# Side-chain edits in an antibody Fv against a 2Fe-2S ferredoxin

The target is a 2Fe-2S ferredoxin with this sequence: MEKPKHHIFVSASFRLTGKQKGFCQGKDAAEIVQMIAEEIDNQGVSDEIMVSTTGCLNLCDQGPIVIVYPENVWYGGVTSEDAEDIVSAVLGGTVVERLVIT

The starting antibody Fv has these heavy and light variable domains: VH: EVQLVESGGGLVKPGGSLRLSCAASGFTFSSRRMHWVRQTPEKRLEWVATITKSGSRTYFPDSVKGRFTISRDNAKNSLYLQMNSLRAEDTAVYYCARDGGSSFGSYRYAMNVWGQGTTVTVSS VL: DIVMTQTPLSLSVTPGQPASISCKSSQRLISVLGNNRLNWYLQKPGQSPQLLIYYASNRFSGVPDRFSGSGSGTDFTLKISRVEAEDVGVYYCMQSVGHSRTFGGGTKVEIK

Modelled complex:
């Protein structure tokens, strides 16, 4: 088994301050993971891109969060509708600018 | 009301080119994959092209790859098919079609809205 | 390419009687999420195709419950429990595995 060229991580929530702000739901993260996995399969790149969940910090104010390595790209406010764009951006060596958090 | 309206069909000689357009209304165009599907005179349906929501990736069957290109202008709610090096077997009614929703549990990857079609005839 | 084979090529059905259409694929149509990527369309005379069934067995919104889809893997069936005059047209199956789409050859359903 070879390591994937890219690894996409989906967080149910991520909070920077330790206080509850905004919206984070575990169901949303599961849907995002499933849609990214399905898009990876549709593109025929399951040997290049892996998708995984991370633990929930339950302190997210910009979630759901998606992180791409090795690119170190962080996305916030992600929905399952963004899966196609995220996978396409990984394959094209670009970013989904509207989702990038700083 | 959701609508897709194709235009640009006509009579063209073999080796010629034609550009089809599809005007979309009644839904968020930029949120949906779009397709072109043609129906031959024998009534066979043939998928011709797909474009992702952003336009970043496109897909074609071998029968038209290299001759046809698909594009979209999300600001104008418009889908296009550029057809080059046309052949007699490209004669068909060309439909634009909207992919089902991209939400989990929806009818994704099915074509749930179709236009009325525009006729392309490739003949000497 | 995935080849889709429909049988029969045509059906002539007495109103109120059942009809059954077969669609076979050259490869399994199972997605990574376990869904059968098989869809059914009806094209009524003079109209564009309309979606009837997605994921092999789910009726699209507004489709009467006399239509049902079944099957998995490579063998799929569309059934109409009681054919009505409005069901006349050509039925197509379509695979949607990956990025390609392939239609079956169609089955013409007529009332006799």
């Amino acid at each position: 088994m070879e390591k994937p060229k890219h690894h996409i991580f989906v967080s149910a929530s991520f909070r920077l301050t330790g206080k509850q702000k905004g919206f984070c739901q575990g169901k949303d993260a599961a849907e995002i993971v499933q849609m990214i996995a399905e898009e990876i399969d549709n593109q025929g790149v399951s040997d290049e891109i892996m998708v995984s969940t991370t633990g929930c910090l339950n302190l997210c104010d910009q979630g759901p969060i998606v992180i791409v390595y090795p690119e170190n790209v962080w996305y916030g406010g992600v929905t399952s509708e963004d899966a196609e764009d995220i996978v396409s951006a990984v394959l094209g060596g670009t970013v989904v600018e509207r989702l990038v958090i700083t | 009301e959701v609508q897709l309206v194709e235009s640009g069909g006509g009579l063209v000689k073999p080796g010629g080119s034609l550009r089809l357009s599809c005007a979309a209304s009644g839904f968020t165009f930029s949120s949906r994959r779009m397709h072109w599907v043609r129906q031959t005179p024998e009534k066979r349906l043939e998928w011709v092209a797909t474009i992702t929501k952003s336009g970043s990736r496109t897909y074609f069957p071998d029968s038209v790859k290299g001759r046809f290109t698909i594009s979209r202008d999300n600001a104008k709610n418009s889908l296009y098919l550029q057809m080059n090096s046309l052949r007699a077997e490209d004669t068909a009614v060309y439909y634009c079609a909207r992919d089902g929703g991209s939400s989990f549990g929806s009818y994704r990857y099915a074509m749930n809205v179709w236009g009325q079609g525009t006729t392309v005839t490739v003949s000497s | 390419d995935i080849v889709m084979t429909q049988t029969p090529l045509s059906l002539s059905v007495t109103p109120g009687q059942p009809a059954s259409i077969s669609c076979k694929s050259s490869q399994r149509l199972i997605s990574v999420l376990g869904n059968n990527r098989l869809n059914w369309y009806l094209q009524k005379p003079g109209q564009s195709p309309q979606l009837l069934i997605y994921y092999a067995s789910n009726r699209f919104s507004g489709v009467p419950d006399r239509f049902s889809g079944s099957g998995s893997g490579t063998d799929f069936t569309l059934k109409i429990s009681r054919v009505e005059a409005e069901d006349v047209g050509v039925y197509y199956c379509m695979q949607s595995v990956g990025h390609s789409r392939t239609f079956g050859g169609g089955t013409k359903v007529e009332i006799k």

The site is a largely helical, acidic surface of the target. One stretch runs from E31 to Q43 and includes M35, E38, E39 and N42; another runs from S80 to L91 and includes E81 and E84. In the starting design, the light chain lies against the first stretch, while the heavy chain reaches both.

Residues are numbered sequentially along each chain, rather than by an antibody convention, and binder residues are labelled heavy or light. Each step edits the working design, the best variant so far. All structures and effects come from computational prediction, and real binding may differ.

## Step 1: light H99→T

The edit light H99→T, in CDR-L3, is predicted to be strongly advantageous and enters the working design. The histidine only grazes target N42, and the smaller threonine lies just within reach of target N42 and Q43.

The clearer changes occur elsewhere. The backbone of heavy F104 gains a hydrogen bond to target S80, and light S31 gains one to target E38. Meanwhile, heavy R33 loses its salt bridge with target E39, heavy K53 its packing against target E84, and heavy R57 its hydrogen bond to target Q43. A smaller side chain may let the Fv settle differently, although this exchange of contacts does not readily explain so large a gain.

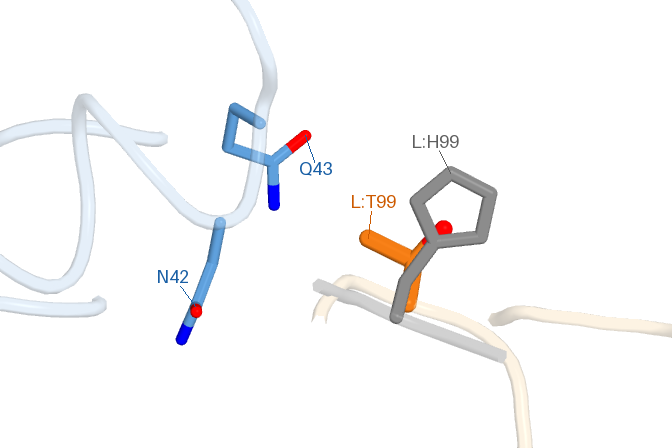
Light H99→T beside target N42 and Q43, with the old side chain in gray, the new one in orange and target residues in blue. In every panel, a dashed line is a polar contact in that particular model; only those that persist from model to model count as bonds in the text.

## Step 2: heavy R108→Y

In CDR-H3, heavy R108→Y is predicted to be severely damaging, so arginine stays. It forms salt bridges with target E38 and E39, whereas the tyrosine variant cannot be placed reliably on the target. Tyrosine offers bulk and a hydroxyl group but no positive charge, which these neighbouring carboxylates probably favor.

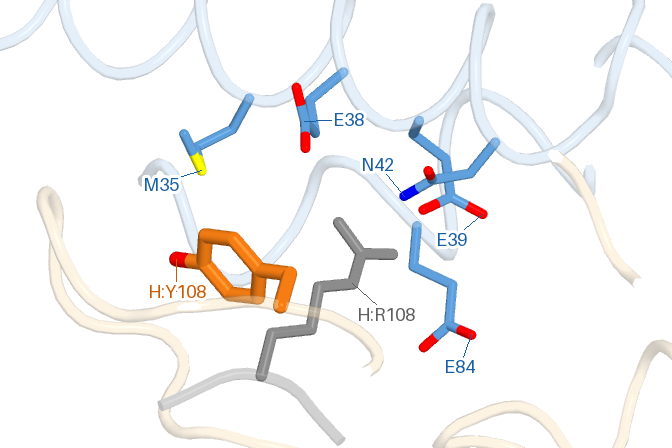
Heavy R108→Y with target M35, E38, E39, N42 and E84.

## Step 3: heavy K53→R

Heavy K53→R, in CDR-H2, is predicted to be tolerated, with no clear change, and is not carried forward. Lysine hydrogen-bonds to the backbone of target E81. Arginine keeps that bond, rests against the same residue and adds salt bridges with target E81, D82 and D85. Both side chains lie near the like charge of target R98.

The added salt bridges bring no evident benefit, perhaps because pairing surface charges only just repays the cost of displacing water and restraining a flexible side chain.

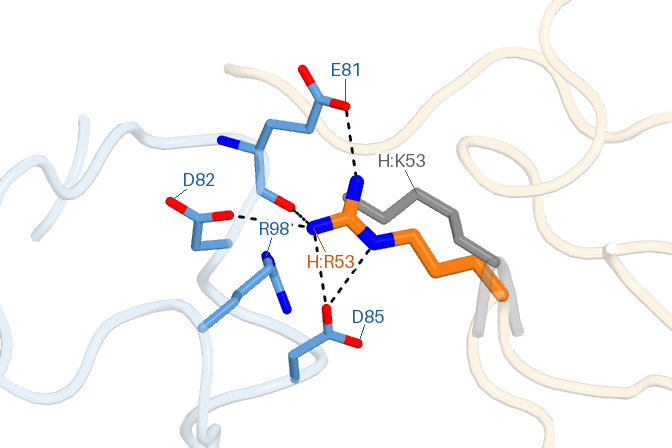
Heavy K53→R among target E81, D82, D85 and R98.

## Step 4: heavy S31→N

The prediction for heavy S31→N, in CDR-H1, is neutral, and the working design keeps serine. Both side chains make only marginal contact with target E81. The longer amide of asparagine finds no new partner at this edge of the interface.

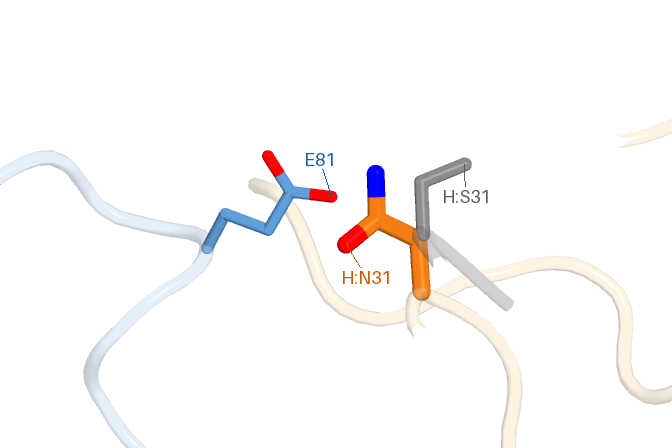
Heavy S31→N near target E81.

## Step 5: light L33→K

Light L33→K, in CDR-L1, is predicted to be highly damaging and is set aside. Leucine nestles against target Q34 and E38; with lysine, no dependable arrangement of the complex emerges.

A positive charge might seem suited to an acidic helix. Glutamine and glutamate also have nonpolar methylene groups, however, and a branched leucine probably covers these better than a flexible lysine whose tip needs water or a well-placed partner.

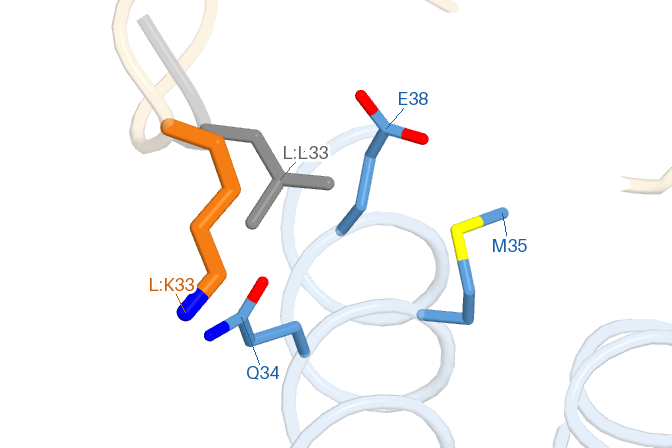
Light L33→K, overlaid on the working design's pose, with target Q34, M35 and E38.

## Step 6: heavy F104→W

Enlarging a CDR-H3 ring through heavy F104→W is predicted to be very damaging, and phenylalanine remains. It lies against target E31, Q34 and M35, while its backbone hydrogen-bonds to target S80. Tryptophan retains the contacts with target E31 and Q34 but loses those with M35 and S80.

New packing of heavy K53 against target E84, and of heavy Y109 against target E38, does not compensate. The larger ring seems unable to sit where the residue can engage both stretches of the site.

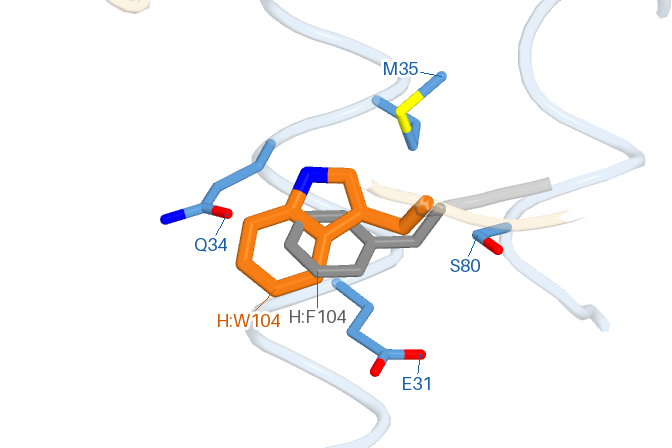
Heavy F104→W with target E31, Q34, M35 and S80.

## Step 7: heavy S31→H

Heavy S31→H is predicted to be tolerated without benefit, leaving the working design as it is. Histidine, like serine and asparagine, merely brushes target E81. Similar results from these differently shaped polar residues suggest that this CDR-H1 position contributes little.

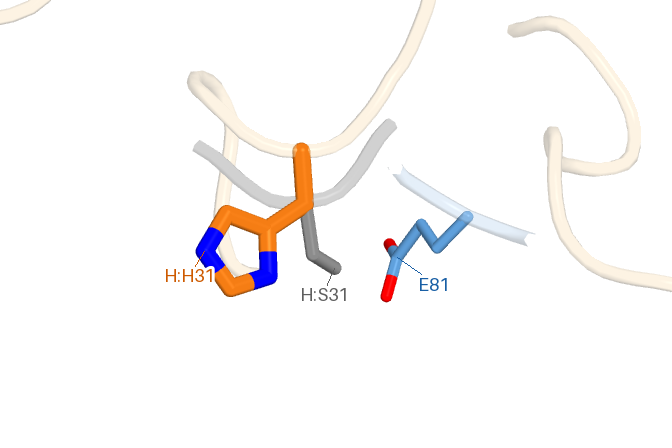
Heavy S31→H beside target E81.

## Step 8: heavy R108→G

Removing the side chain with heavy R108→G has a strongly damaging predicted effect, and the edit is dropped. Glycine cannot replace the salt bridges with target E38 and E39, and the variant's position on the target is uncertain. Glycine may also loosen CDR-H3, but since bulky tyrosine fares badly too, loss of the long, charged side chain is the simpler interpretation.

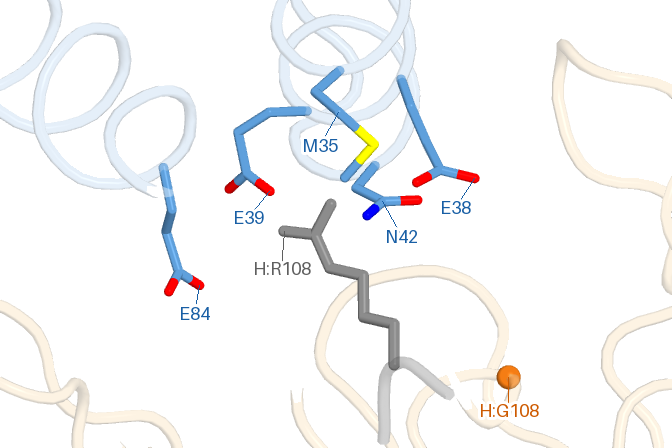
Heavy R108→G, superimposed on the working design's pose, with target M35, E38, E39, N42 and E84.

## Step 9: light G98→K

In CDR-L3, light G98→K is predicted to be damaging, so glycine is retained. Glycine makes faint contact with target N42, and lysine only skims target D41 and N42, forming no salt bridge.

The surrounding interface shifts. Heavy R33 regains its salt bridge with target E39, light V32 meets target A37, and the backbone of light V97 hydrogen-bonds to target N42. In exchange, heavy R33 loses its packing against target E84, and light S31 its hydrogen bond to target E38. Accommodating a side chain here may disturb the fit of the loops.

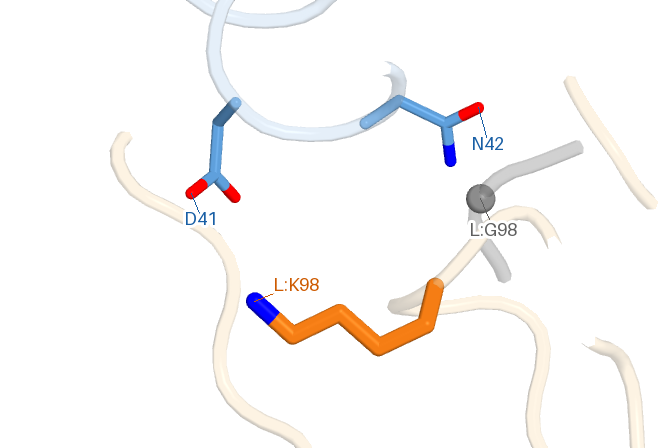
Light G98→K next to target D41 and N42.

## Step 10: light S31→N

Light S31→N, in CDR-L1, is predicted to be advantageous and joins light T99 in the working design. Both serine and asparagine hydrogen-bond to target E38, while neighbouring light V32 loses its packing against that glutamate. The amide may reach the carboxylate with better geometry, but the contacts alone do not account for the gain.

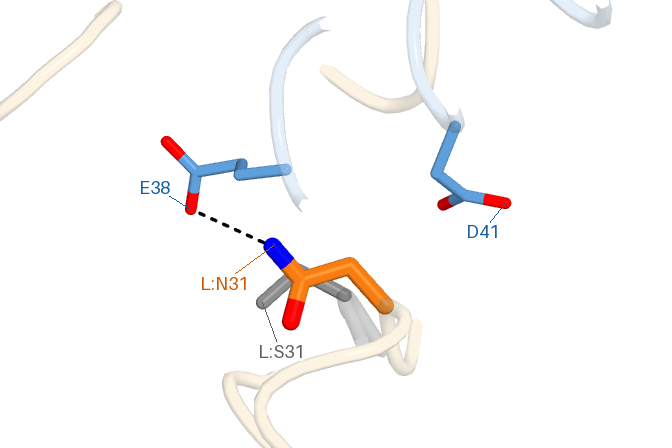
Light S31→N with target E38 and D41.

## Step 11: light G98→T

A damaging effect is predicted for light G98→T, which is not adopted. Threonine, like glycine, scarcely reaches target N42. Nearby, the backbone of light V32 gains a hydrogen bond to target D41, and light T99 settles against target N42, so lost contacts offer no explanation. With lysine and threonine both unfavorable, CDR-L3 may depend on glycine's small size or backbone freedom.

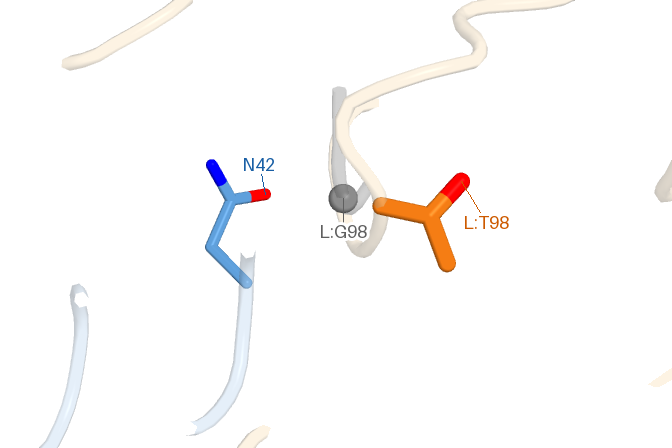
Light G98→T near target N42.

## Step 12: heavy Y109→Q

The CDR-H3 edit heavy Y109→Q is predicted to be severely damaging, and tyrosine stays. In the working design it hydrogen-bonds to target E39, N42 and E84, linking both stretches of the site. Glutamine keeps only a glancing contact with target N42.

Heavy R33 gains a salt bridge with target E39, and the heavy K53 backbone a hydrogen bond to target E84, without offsetting the loss. Although glutamine is polar, it probably lacks the reach and rigidity with which the ring presents its hydroxyl.

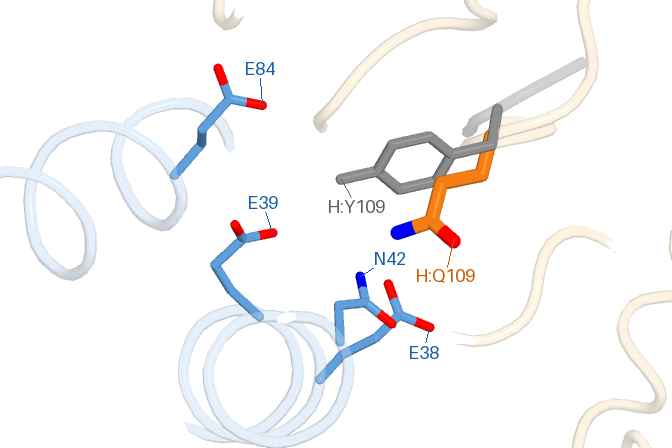
Heavy Y109→Q among target E38, E39, N42 and E84.

## Step 13: heavy T52→L

Heavy T52→L, in CDR-H2, is predicted to be advantageous and is carried forward. Threonine rests against target E84, whereas the longer leucine spans target Q43 and E84, plausibly filling the space between them.

Around it, heavy R33 recovers its salt bridge with target E39, and heavy K53 regains packing and a backbone hydrogen bond with target E84. Heavy Y109 loses its hydrogen bond to target N42. The benefit may reflect both the leucine's fit and these adjustments.

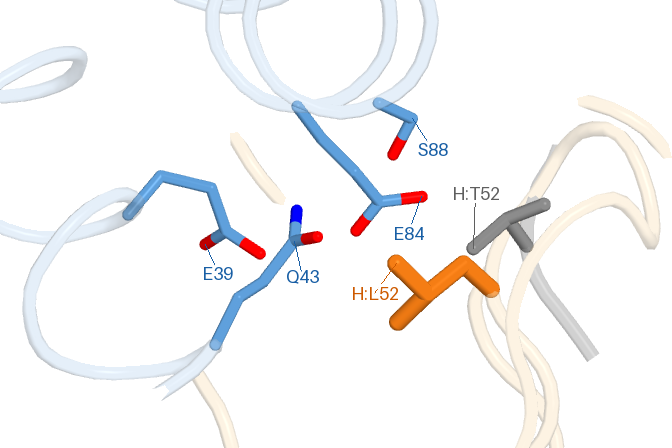
Heavy T52→L with target E39, Q43, E84 and S88.

## Step 14: heavy S56→L

Further along CDR-H2, heavy S56→L is predicted to be tolerated but essentially neutral, so serine remains. Leucine turns a slight touch on target S88 into closer packing. Covering a small polar residue at the rim probably buries too little nonpolar surface to matter.

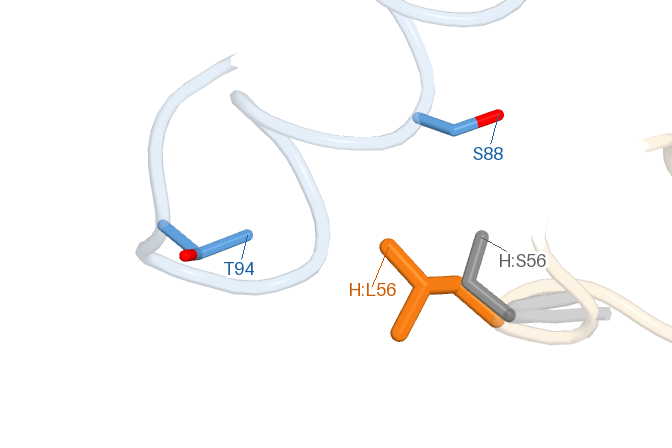
Heavy S56→L near target S88 and T94.

## Step 15: light N35→R

For light N35→R, in CDR-L1, the predicted effect is damaging, and the working design keeps asparagine. Neither residue does more than graze target E38, so the added charge earns no salt bridge.

Across the interface, heavy R33 loses its salt bridge with target E39, and target Q43 loses both its packing with heavy L52 and its hydrogen bond with heavy R57. The bulkier side chain may shift the Fv at the heavy chain's expense.

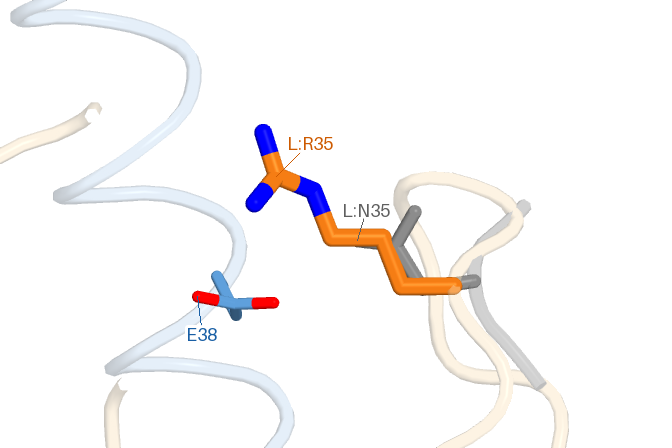
Light N35→R beside target E38.

## The design with light H99→T, light S31→N and heavy T52→L

The best design of the series combines these edits, which together are predicted to be strongly advantageous over the start, and its interface is modelled with confidence.

Its sequences are: VH: EVQLVESGGGLVKPGGSLRLSCAASGFTFSSRRMHWVRQTPEKRLEWVATILKSGSRTYFPDSVKGRFTISRDNAKNSLYLQMNSLRAEDTAVYYCARDGGSSFGSYRYAMNVWGQGTTVTVSS VL: DIVMTQTPLSLSVTPGQPASISCKSSQRLINVLGNNRLNWYLQKPGQSPQLLIYYASNRFSGVPDRFSGSGSGTDFTLKISRVEAEDVGVYYCMQSVGTSRTFGGGTKVEIK

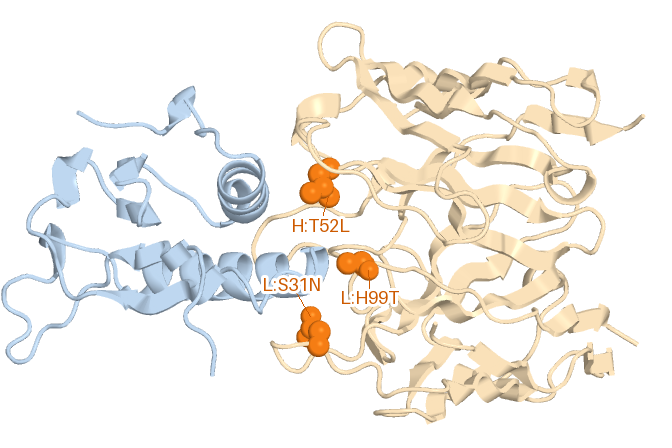
The whole complex, with the target in pale blue, the binder in pale orange, and the side chains of heavy L52, light N31 and light T99 as orange spheres.

## What this target wants from a binder

The predictions favor positive charge where it pairs directly with the central carboxylates. In the best design, heavy R108 and light R37 meet target E38, and heavy R33 meets target E39 and E84. Of these arginines, only heavy R108 is tested by substitution.

Shape matters alongside charge. The favored residues are phenylalanine at heavy 104, against target E31, Q34 and M35; tyrosine at heavy 109, reaching target E39 and N42; and leucine at light 33 and heavy 52, covering glutamine and glutamate side chains. Compact polar residues complete the surface, with light N31 hydrogen-bonding to target E38 and light T99 lying against target Q43. Heavy positions 31, 53 and 56 accept the edits tried without clear gain.

The predictions disfavor enlarging heavy F104, shortening heavy Y109, removing the charge of heavy R108 or adding a side chain at light G98. They also argue against adding positive charge simply because the target is acidic: the basic residues tried at light 33, 35 and 98 are all predicted to be damaging.